The starting design was a 63-residue helical minibinder, modelled with its second and third helices lying against the target, a BLUF domain-containing protein. All structures and effects described here came from computation, and none from experiment.

The target's sequence was: MNKKVTYLVSIFIGTPTQQHAQIKDIAAQVSGDDYEFLHLHQMGAFLVLNTDRDAKELAGSFSRATAADDRVFICEIGQDWHTLGLNKAMFWLQNHLATKTQTPATKKGNPFGDS

The binder began as: PSILEVLRSLTGDPHVDEIARVVEEILAANGGSPEEAEDPITDFLEFFLEEDDIEEFIRWLKQ

Predicted complex (target, then binder):
Amino acid sequence: MNKKVTYLVSIFIGTPTQQHAQIKDIAAQVSGDDYEFLHLHQMGAFLVLNTDRDAKELAGSFSRATAADDRVFICEIGQDWHTLGLNKAMFWLQNHLATKTQTPATKKGNPFGDS
Amino acid sequence: PSILEVLRSLTGDPHVDEIARVVEEILAANGGSPEEAEDPITDFLEFFLEEDDIEEFIRWLKQ
Repeated sequence: MNKKVTYLVSIFIGTPTQQHAQIKDIAAQVSGDDYEFLHLHQMGAFLVLNTDRDAKELAGSFSRATAADDRVFICEIGQDWHTLGLNKAMFWLQNHLATKTQTPATKKGNPFGDS
Repeated sequence: PSILEVLRSLTGDPHVDEIARVVEEILAANGGSPEEAEDPITDFLEFFLEEDDIEEFIRWLKQ
């Protein structure tokens, strides 16, 4: 069923290769375009994404865009998170990880809302 | 100036030679067309350059 979970995907590039251009496409594919790509100019990136896949499935997907000397770490993000200096991630996470009391917001005409 | 020379002006990354080689490979895979190669080059460079530097590089590449 469609229980979506928020993940941090950390990618550390060993040697730049053409495959790395595909990382963004994979993030979009596994999350239905619900991700924020963090840009760290020192050989890698952190990205956050929302998906119904588990960490092993995500690792399999990202393996298509990583080389043998890359390192990838993937973990679920819970409610106890914080960032310093990663403003794009902070805004994305605030929108996806309700740090305030969630009020059920029924959108008109959406029969697939809460379950 | 060459892709390598431009990238050296935009980053001090010790892997700049390999970064330039990958950019050249992406361009060649897209028929040498900067317009067709812009998106995959940008997606690759996001790992190594700040957004403003990528925009500067792409602008140079398309002139």

On the binder's third helix, Phe44, Phe47 and Phe48 covered a largely nonpolar patch that included the target's Ile13, Pro16, Ile23, Phe37 and Met43. The second helix ran along the target's Pro16 to Gln18, and salt bridges reached its Lys24 and Lys88.

The first mutant had phenylalanine in place of both His15 and Glu50, valine in place of Glu46 and tyrosine in place of Phe47. His15 had touched the target's Pro16 and Met43, Glu50 had grazed its histidines, Glu46 had paired with its Lys24, and Phe47 had sat among its Ile13, Ile23 and Phe37. With these mutations, predicted binding declined. No reliable binding arrangement emerged; a hydroxyl in a greasy pocket was one possible cause among several.

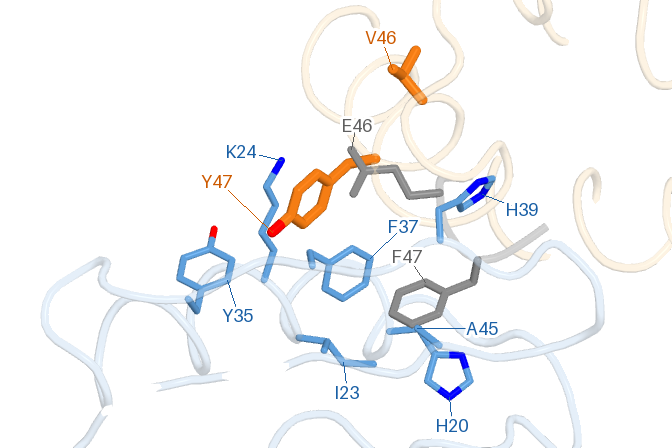
Tyrosine at 47 and valine at 46, overlaid on the earlier pose near the target's Ile23, Lys24 and Phe37, with old side chains gray, new ones orange and target residues blue. Here and below, any dashes link polar atoms that lie close in one sampled model; the text follows the consensus of the predictions, so the two can differ.

Next came serine in place of Phe48, which had rested on the target's Ile13, Pro16 and Met43. This seemed to leave predicted affinity lower. The model could not place the binder with confidence, probably because little serine could not cover that nonpolar surface.

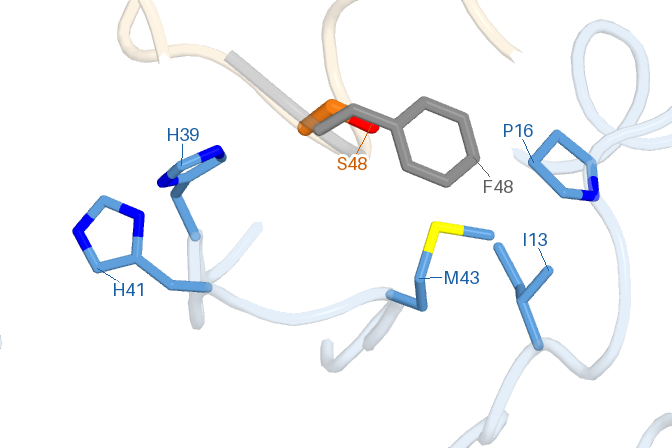
Serine in place of Phe48, near the target's Ile13, Pro16 and Met43.

Then came phenylalanine in place of Ile26, a neighbor of the target's Gln18. The binder was expected to hold tighter, and this became the running best. The ring reached the target's Ala21 as well, and the binder's Glu25 gained a hydrogen bond to Gln18, either of which might have helped.

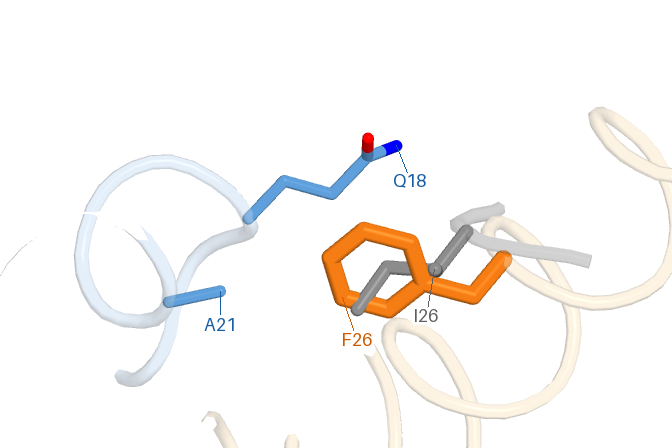
Phenylalanine in place of Ile26, beside the target's Gln18 and Ala21.

Another mutant had glutamate in place of Ala29, which had no lasting contact, and serine in place of Glu50, by then hydrogen-bonded to the target's Gln42. The computed verdict was a gain, and both were carried forward. Ser50 only brushed the target's His39, but Glu29 was long enough to hydrogen-bond with its Gln18, a plausible though unisolated benefit.

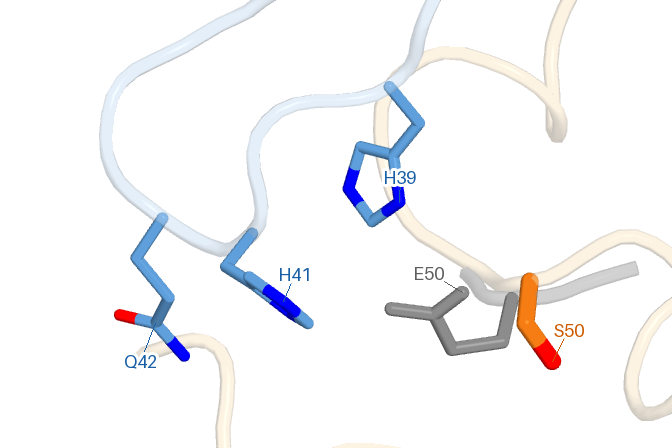
Serine in place of Glu50, near the target's His39, His41 and Gln42.

Asparagine in place of Glu46 was then paired with methionine in place of Leu49. Glu46 had touched the target's Phe37 and bridged to its Lys24, while Leu49 had skimmed its His39. In the model, this looked a far worse binder than the running best. Its placement was uncertain, and the pair left open which mutation was responsible.

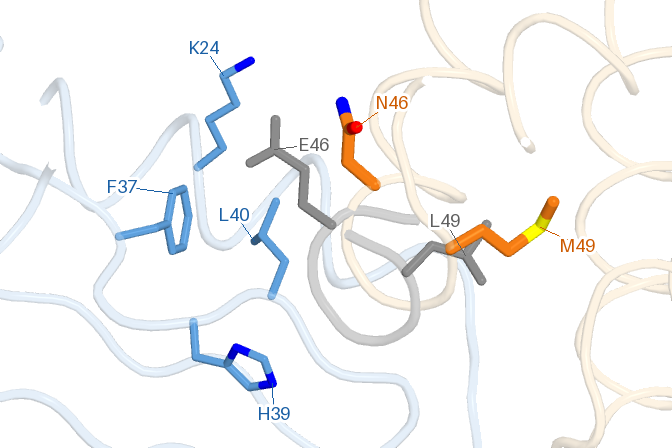
Asparagine at 46 and methionine at 49, near the target's Lys24, Phe37 and His39.

Proline in place of Ser50 changed a loop residue in faint contact with the target's His39. It was predicted to bind about equally well, and serine stayed. Proline merely grazed the target's His41, suggesting that this position contributed little.

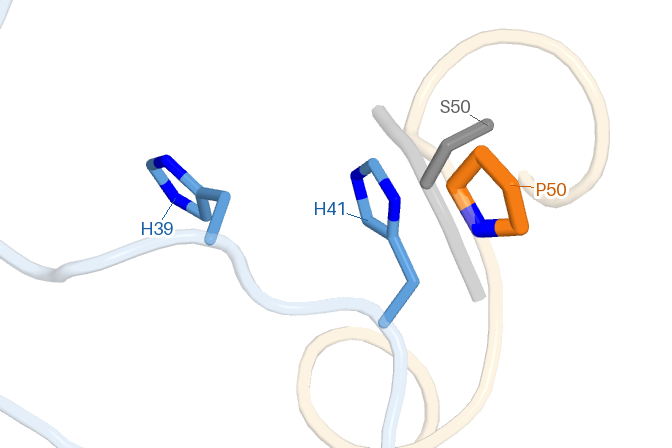
Proline in place of Ser50, near the target's His39 and His41.

The next mutant had asparagine in place of Asp13, lysine in place of Asp39 and methionine in place of Leu49. Asp13 and Leu49 had lightly touched the target's Gln42 and His39 respectively, and Asp39 had no regular partner. Predicted binding improved, and all three joined the running best. Asn13 hydrogen-bonded to the backbone of the target's Gln42, Met49's backbone bonded to its His39, and Lys39 formed a salt bridge with its Asp25. Offering that acid a positive charge made chemical sense, though the credit could not be divided.

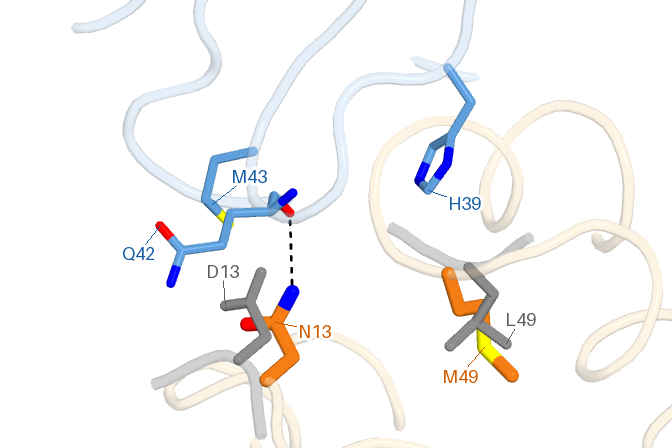
Asparagine at 13 and methionine at 49, near the target's His39, Gln42 and Met43.

Then came aspartate in place of Glu29, arginine in place of Lys39, tryptophan in place of Phe47 and tyrosine in place of Phe48. The first two positions had engaged the target's Gln18 and Asp25, and the rings had filled its nonpolar patch. Computed affinity came out far lower. Asp29 kept its bond, but Arg39 lost the salt bridge and Tyr48 touched only the target's Pro16. Trp47 reached the target's Ile11 and bonded to its His20 backbone, but gave up a backbone bond to its Gly44. The bulkier rings may have unsettled the fit.

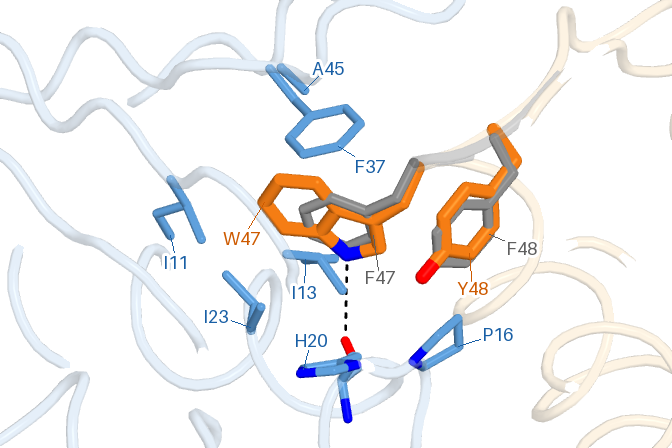
Tryptophan at 47 and tyrosine at 48, among the target's Ile11, Ile13, Pro16 and Phe37.

Another mutant had tyrosine in place of Glu25, aspartate in place of Pro40 and lysine in place of Glu46, which had met the target's Gln18, Ala21 and Lys24 respectively. It was expected to bind far more loosely. No dependable complex was found; setting a lysine against the target's Lys24 may have contributed.

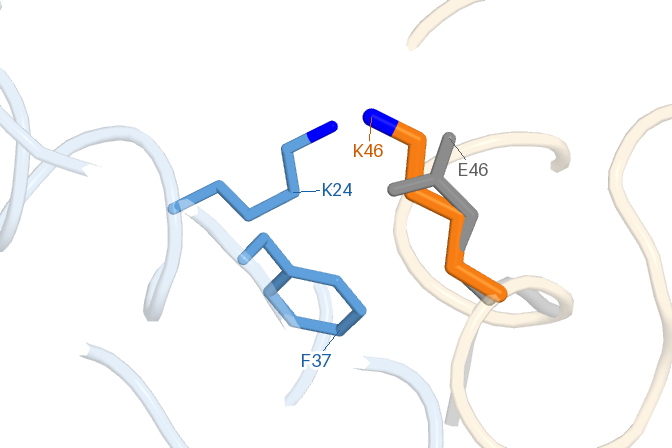
Lysine in place of Glu46, overlaid on the earlier pose by the target's Lys24 and Phe37.

Asparagine in place of Glu46, the partner of the target's Lys24, was then tried alone. The computed call was a large loss. The binder had no convincing placement, suggesting that this particular design leaned on that salt bridge.

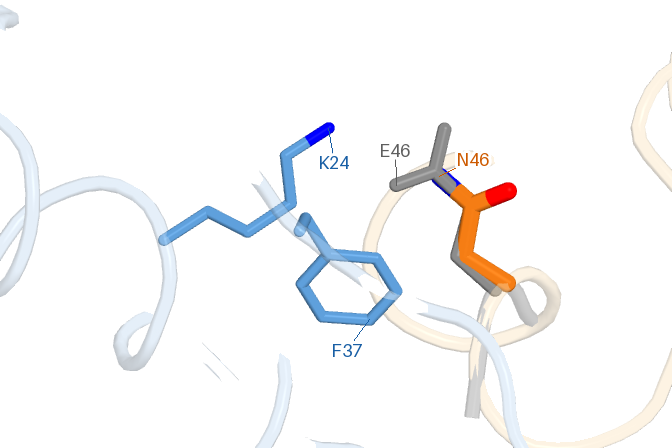
Asparagine in place of Glu46, overlaid on the earlier pose by the target's Lys24 and Phe37.

On the second helix came asparagine in place of Glu18, aspartate in place of Ile19 and threonine in place of Val22, all of which had lined the target's Pro16 to Gln18. The mutant looked far worse in the prediction. Its position was unresolved, perhaps because polar groups had replaced snug hydrocarbon at 19 and 22.

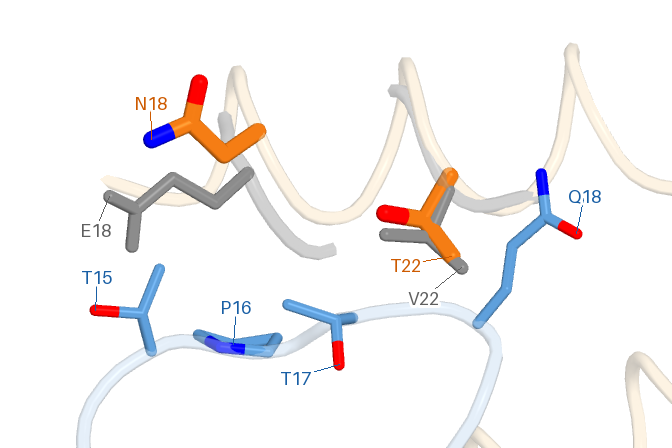
Threonine at 22 and asparagine at 18, overlaid on the earlier pose along the target's Thr15 to Gln18.

Next were valine in place of Asn13, glutamate in place of Phe26 and phenylalanine in place of Lys39. These positions had held the target's Gln42 backbone, its Gln18 and Ala21, and its Asp25, respectively. The result was a much weaker predicted binder. It could not be placed reliably, plausibly because polar partners had turned greasy and a greasy one charged.

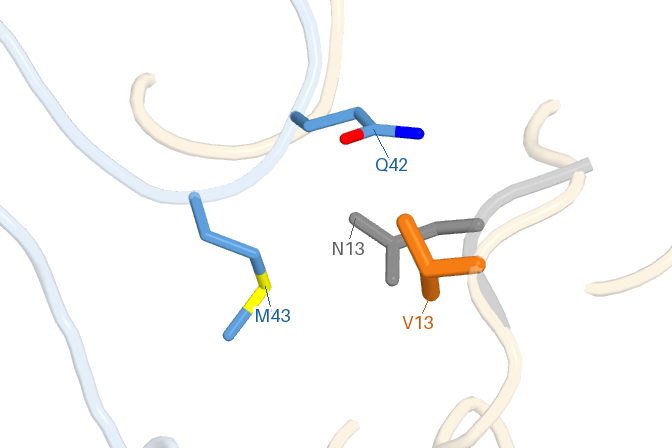
Valine in place of Asn13, overlaid on the earlier pose near the target's Gln42 and Met43.

Arginine in place of Glu18 came with serine in place of Glu25; the glutamates had touched the target's Pro16 and bonded to its Gln18, respectively. Modelled binding fell steeply. With no trustworthy structure, the contacts offered no explanation.

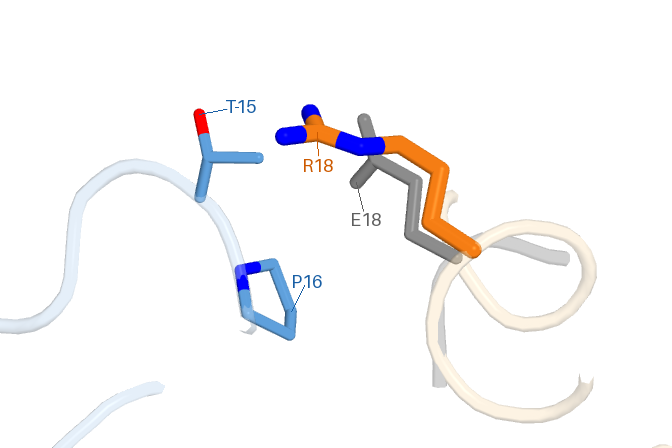
Arginine in place of Glu18, overlaid on the earlier pose by the target's Thr15 and Pro16.

Lysine in place of Arg8 altered a first-helix residue with no steady hold on the target. Predicted affinity stayed about where it was, and arginine remained. Lysine made no contact either, consistent with a mild swap away from the interface.

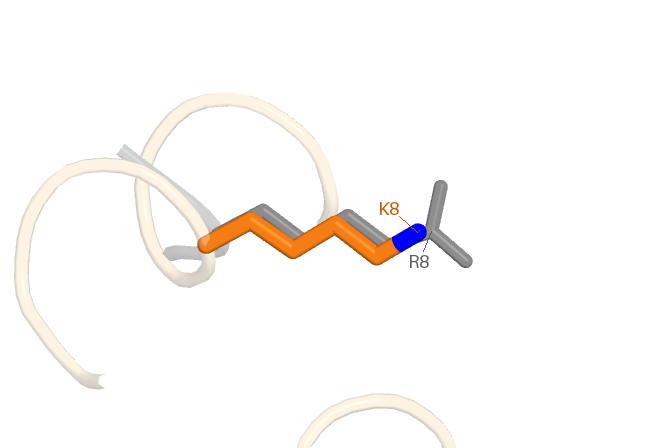
Lysine in place of Arg8, with no target residue close enough to draw.

Isoleucine in place of Phe26 reversed an earlier mutation, removing the ring from the target's Gln18 and Ala21. The binder was expected to bind much as before, and phenylalanine stayed. Isoleucine reached only Gln18, but the binder's Val22, Asp43 and Phe47 gained contacts, so the ring's earlier advantage seemed to depend on its surroundings.

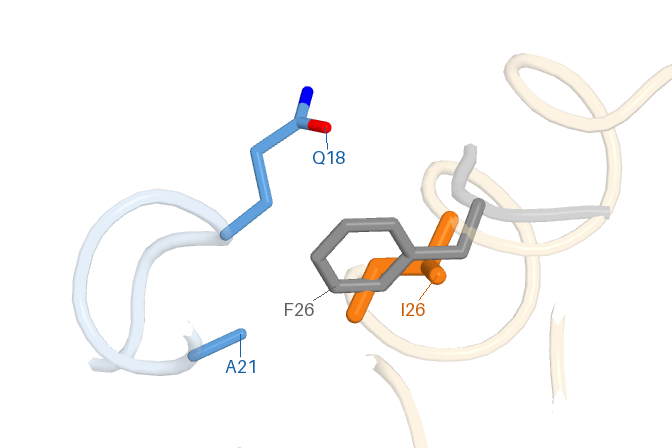
Isoleucine in place of Phe26, beside the target's Gln18 and Ala21.

Then came aspartate in place of Glu18, threonine in place of Ile19, tyrosine in place of Glu46 and glutamate in place of Phe48. Glu46 had paired with the target's Lys24, and the others had all touched its Pro16. The computed verdict was a heavy loss. No clear binding mode appeared; a charge on the nonpolar patch under position 48 was a likely contributor.

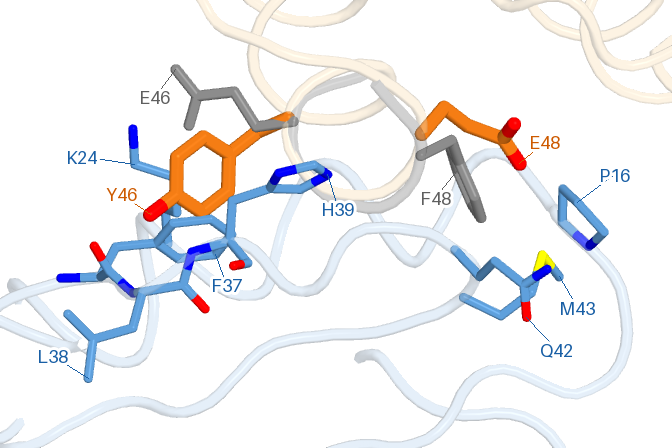
Glutamate at 48 and tyrosine at 46, overlaid on the earlier pose near the target's Pro16, Lys24, Phe37 and Met43.

Another mutant had aspartate in place of Glu18, glutamine in place of Glu25, asparagine in place of Glu46 and valine in place of Ile54. The glutamates had met the target's Pro16, Gln18 and Lys24 respectively, while Ile54 had no stable contact. This looked a better binder in the model and became the running best. Asp18 stayed on the target's Pro16, Gln25 leaned on its Gln18, and Asn46 touched its Phe37. The binder's Asp43 settled against the target's Lys24, and its Glu51 bridged to the target's Lys88. These contacts may have compensated for losing Glu46, though they did not fully explain why a mutation so costly alone was tolerated here.

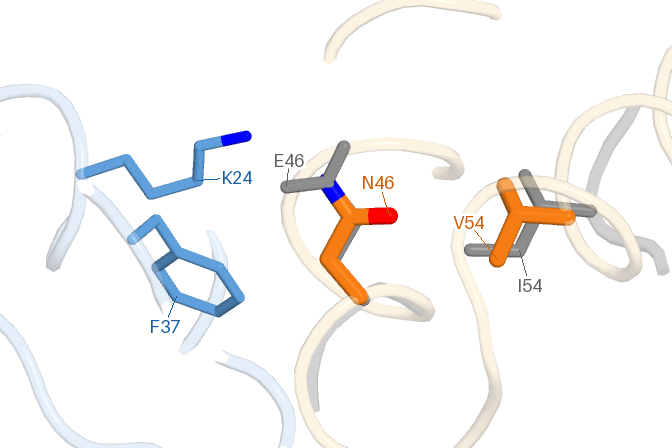
Asparagine at 46 and valine at 54, with the target's Lys24 and Phe37.

Arginine in place of His15 was combined with glutamine in place of Ile19, changing residues that had rested on the target's Met43 and Pro16 respectively. This was predicted to be a far weaker binder, and was not kept. Its placement was doubtful, possibly because long polar side chains suited those nonpolar neighbors poorly.

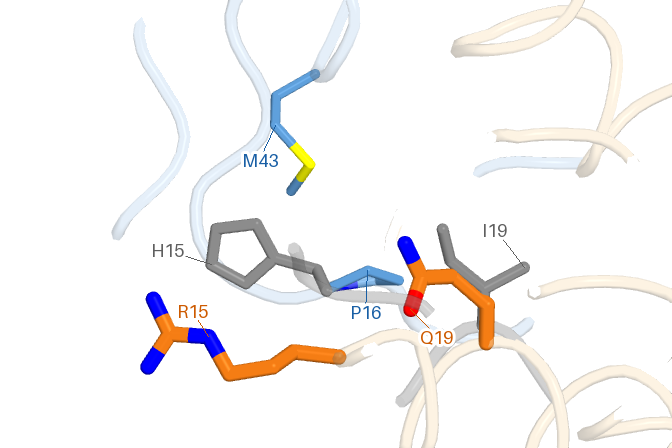
Arginine at 15 and glutamine at 19, overlaid on the earlier pose by the target's Pro16 and Met43.

The best design overall was thus the mutant that brought in Asp18, Gln25, Asn46 and Val54, on top of Asn13, Phe26, Glu29, Lys39, Met49 and Ser50. It had a confidently modelled interface and was predicted to bind far better than the start.

Its sequence was: PSILEVLRSLTGNPHVDDIARVVEQFLAENGGSPEEAEKPITDFLNFFMSEDDVEEFIRWLKQ

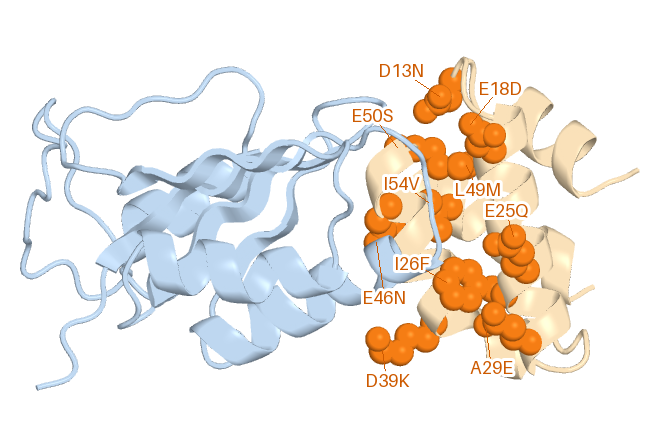
The final complex, with the target pale blue, the binder pale orange and side chains that differ from the start as orange spheres.

What the predictions favored for this target was a nonpolar core: phenylalanines at binder positions 44, 47 and 48 over the target's Ile13, Pro16, Ile23, Phe37 and Met43, flanked by His15, Ile19, Val22 and a hydrophobic residue at 26. Around it they favored matched polar partners, with Asn13 for the target's Gln42 backbone, Glu29 for its Gln18, Lys39 for its Asp25, Asp43 for its Lys24 and Glu51 for its Lys88. Binder positions 8 and 50 tolerated some change.

They disfavored small or charged residues at 48, bulkier rings at 47 and 48, and polar residues at 19 and 22, although only serine at 48 was tested alone. They also argued against removing the acid at 46 by itself, since asparagine there was favored only in one combination of mutations.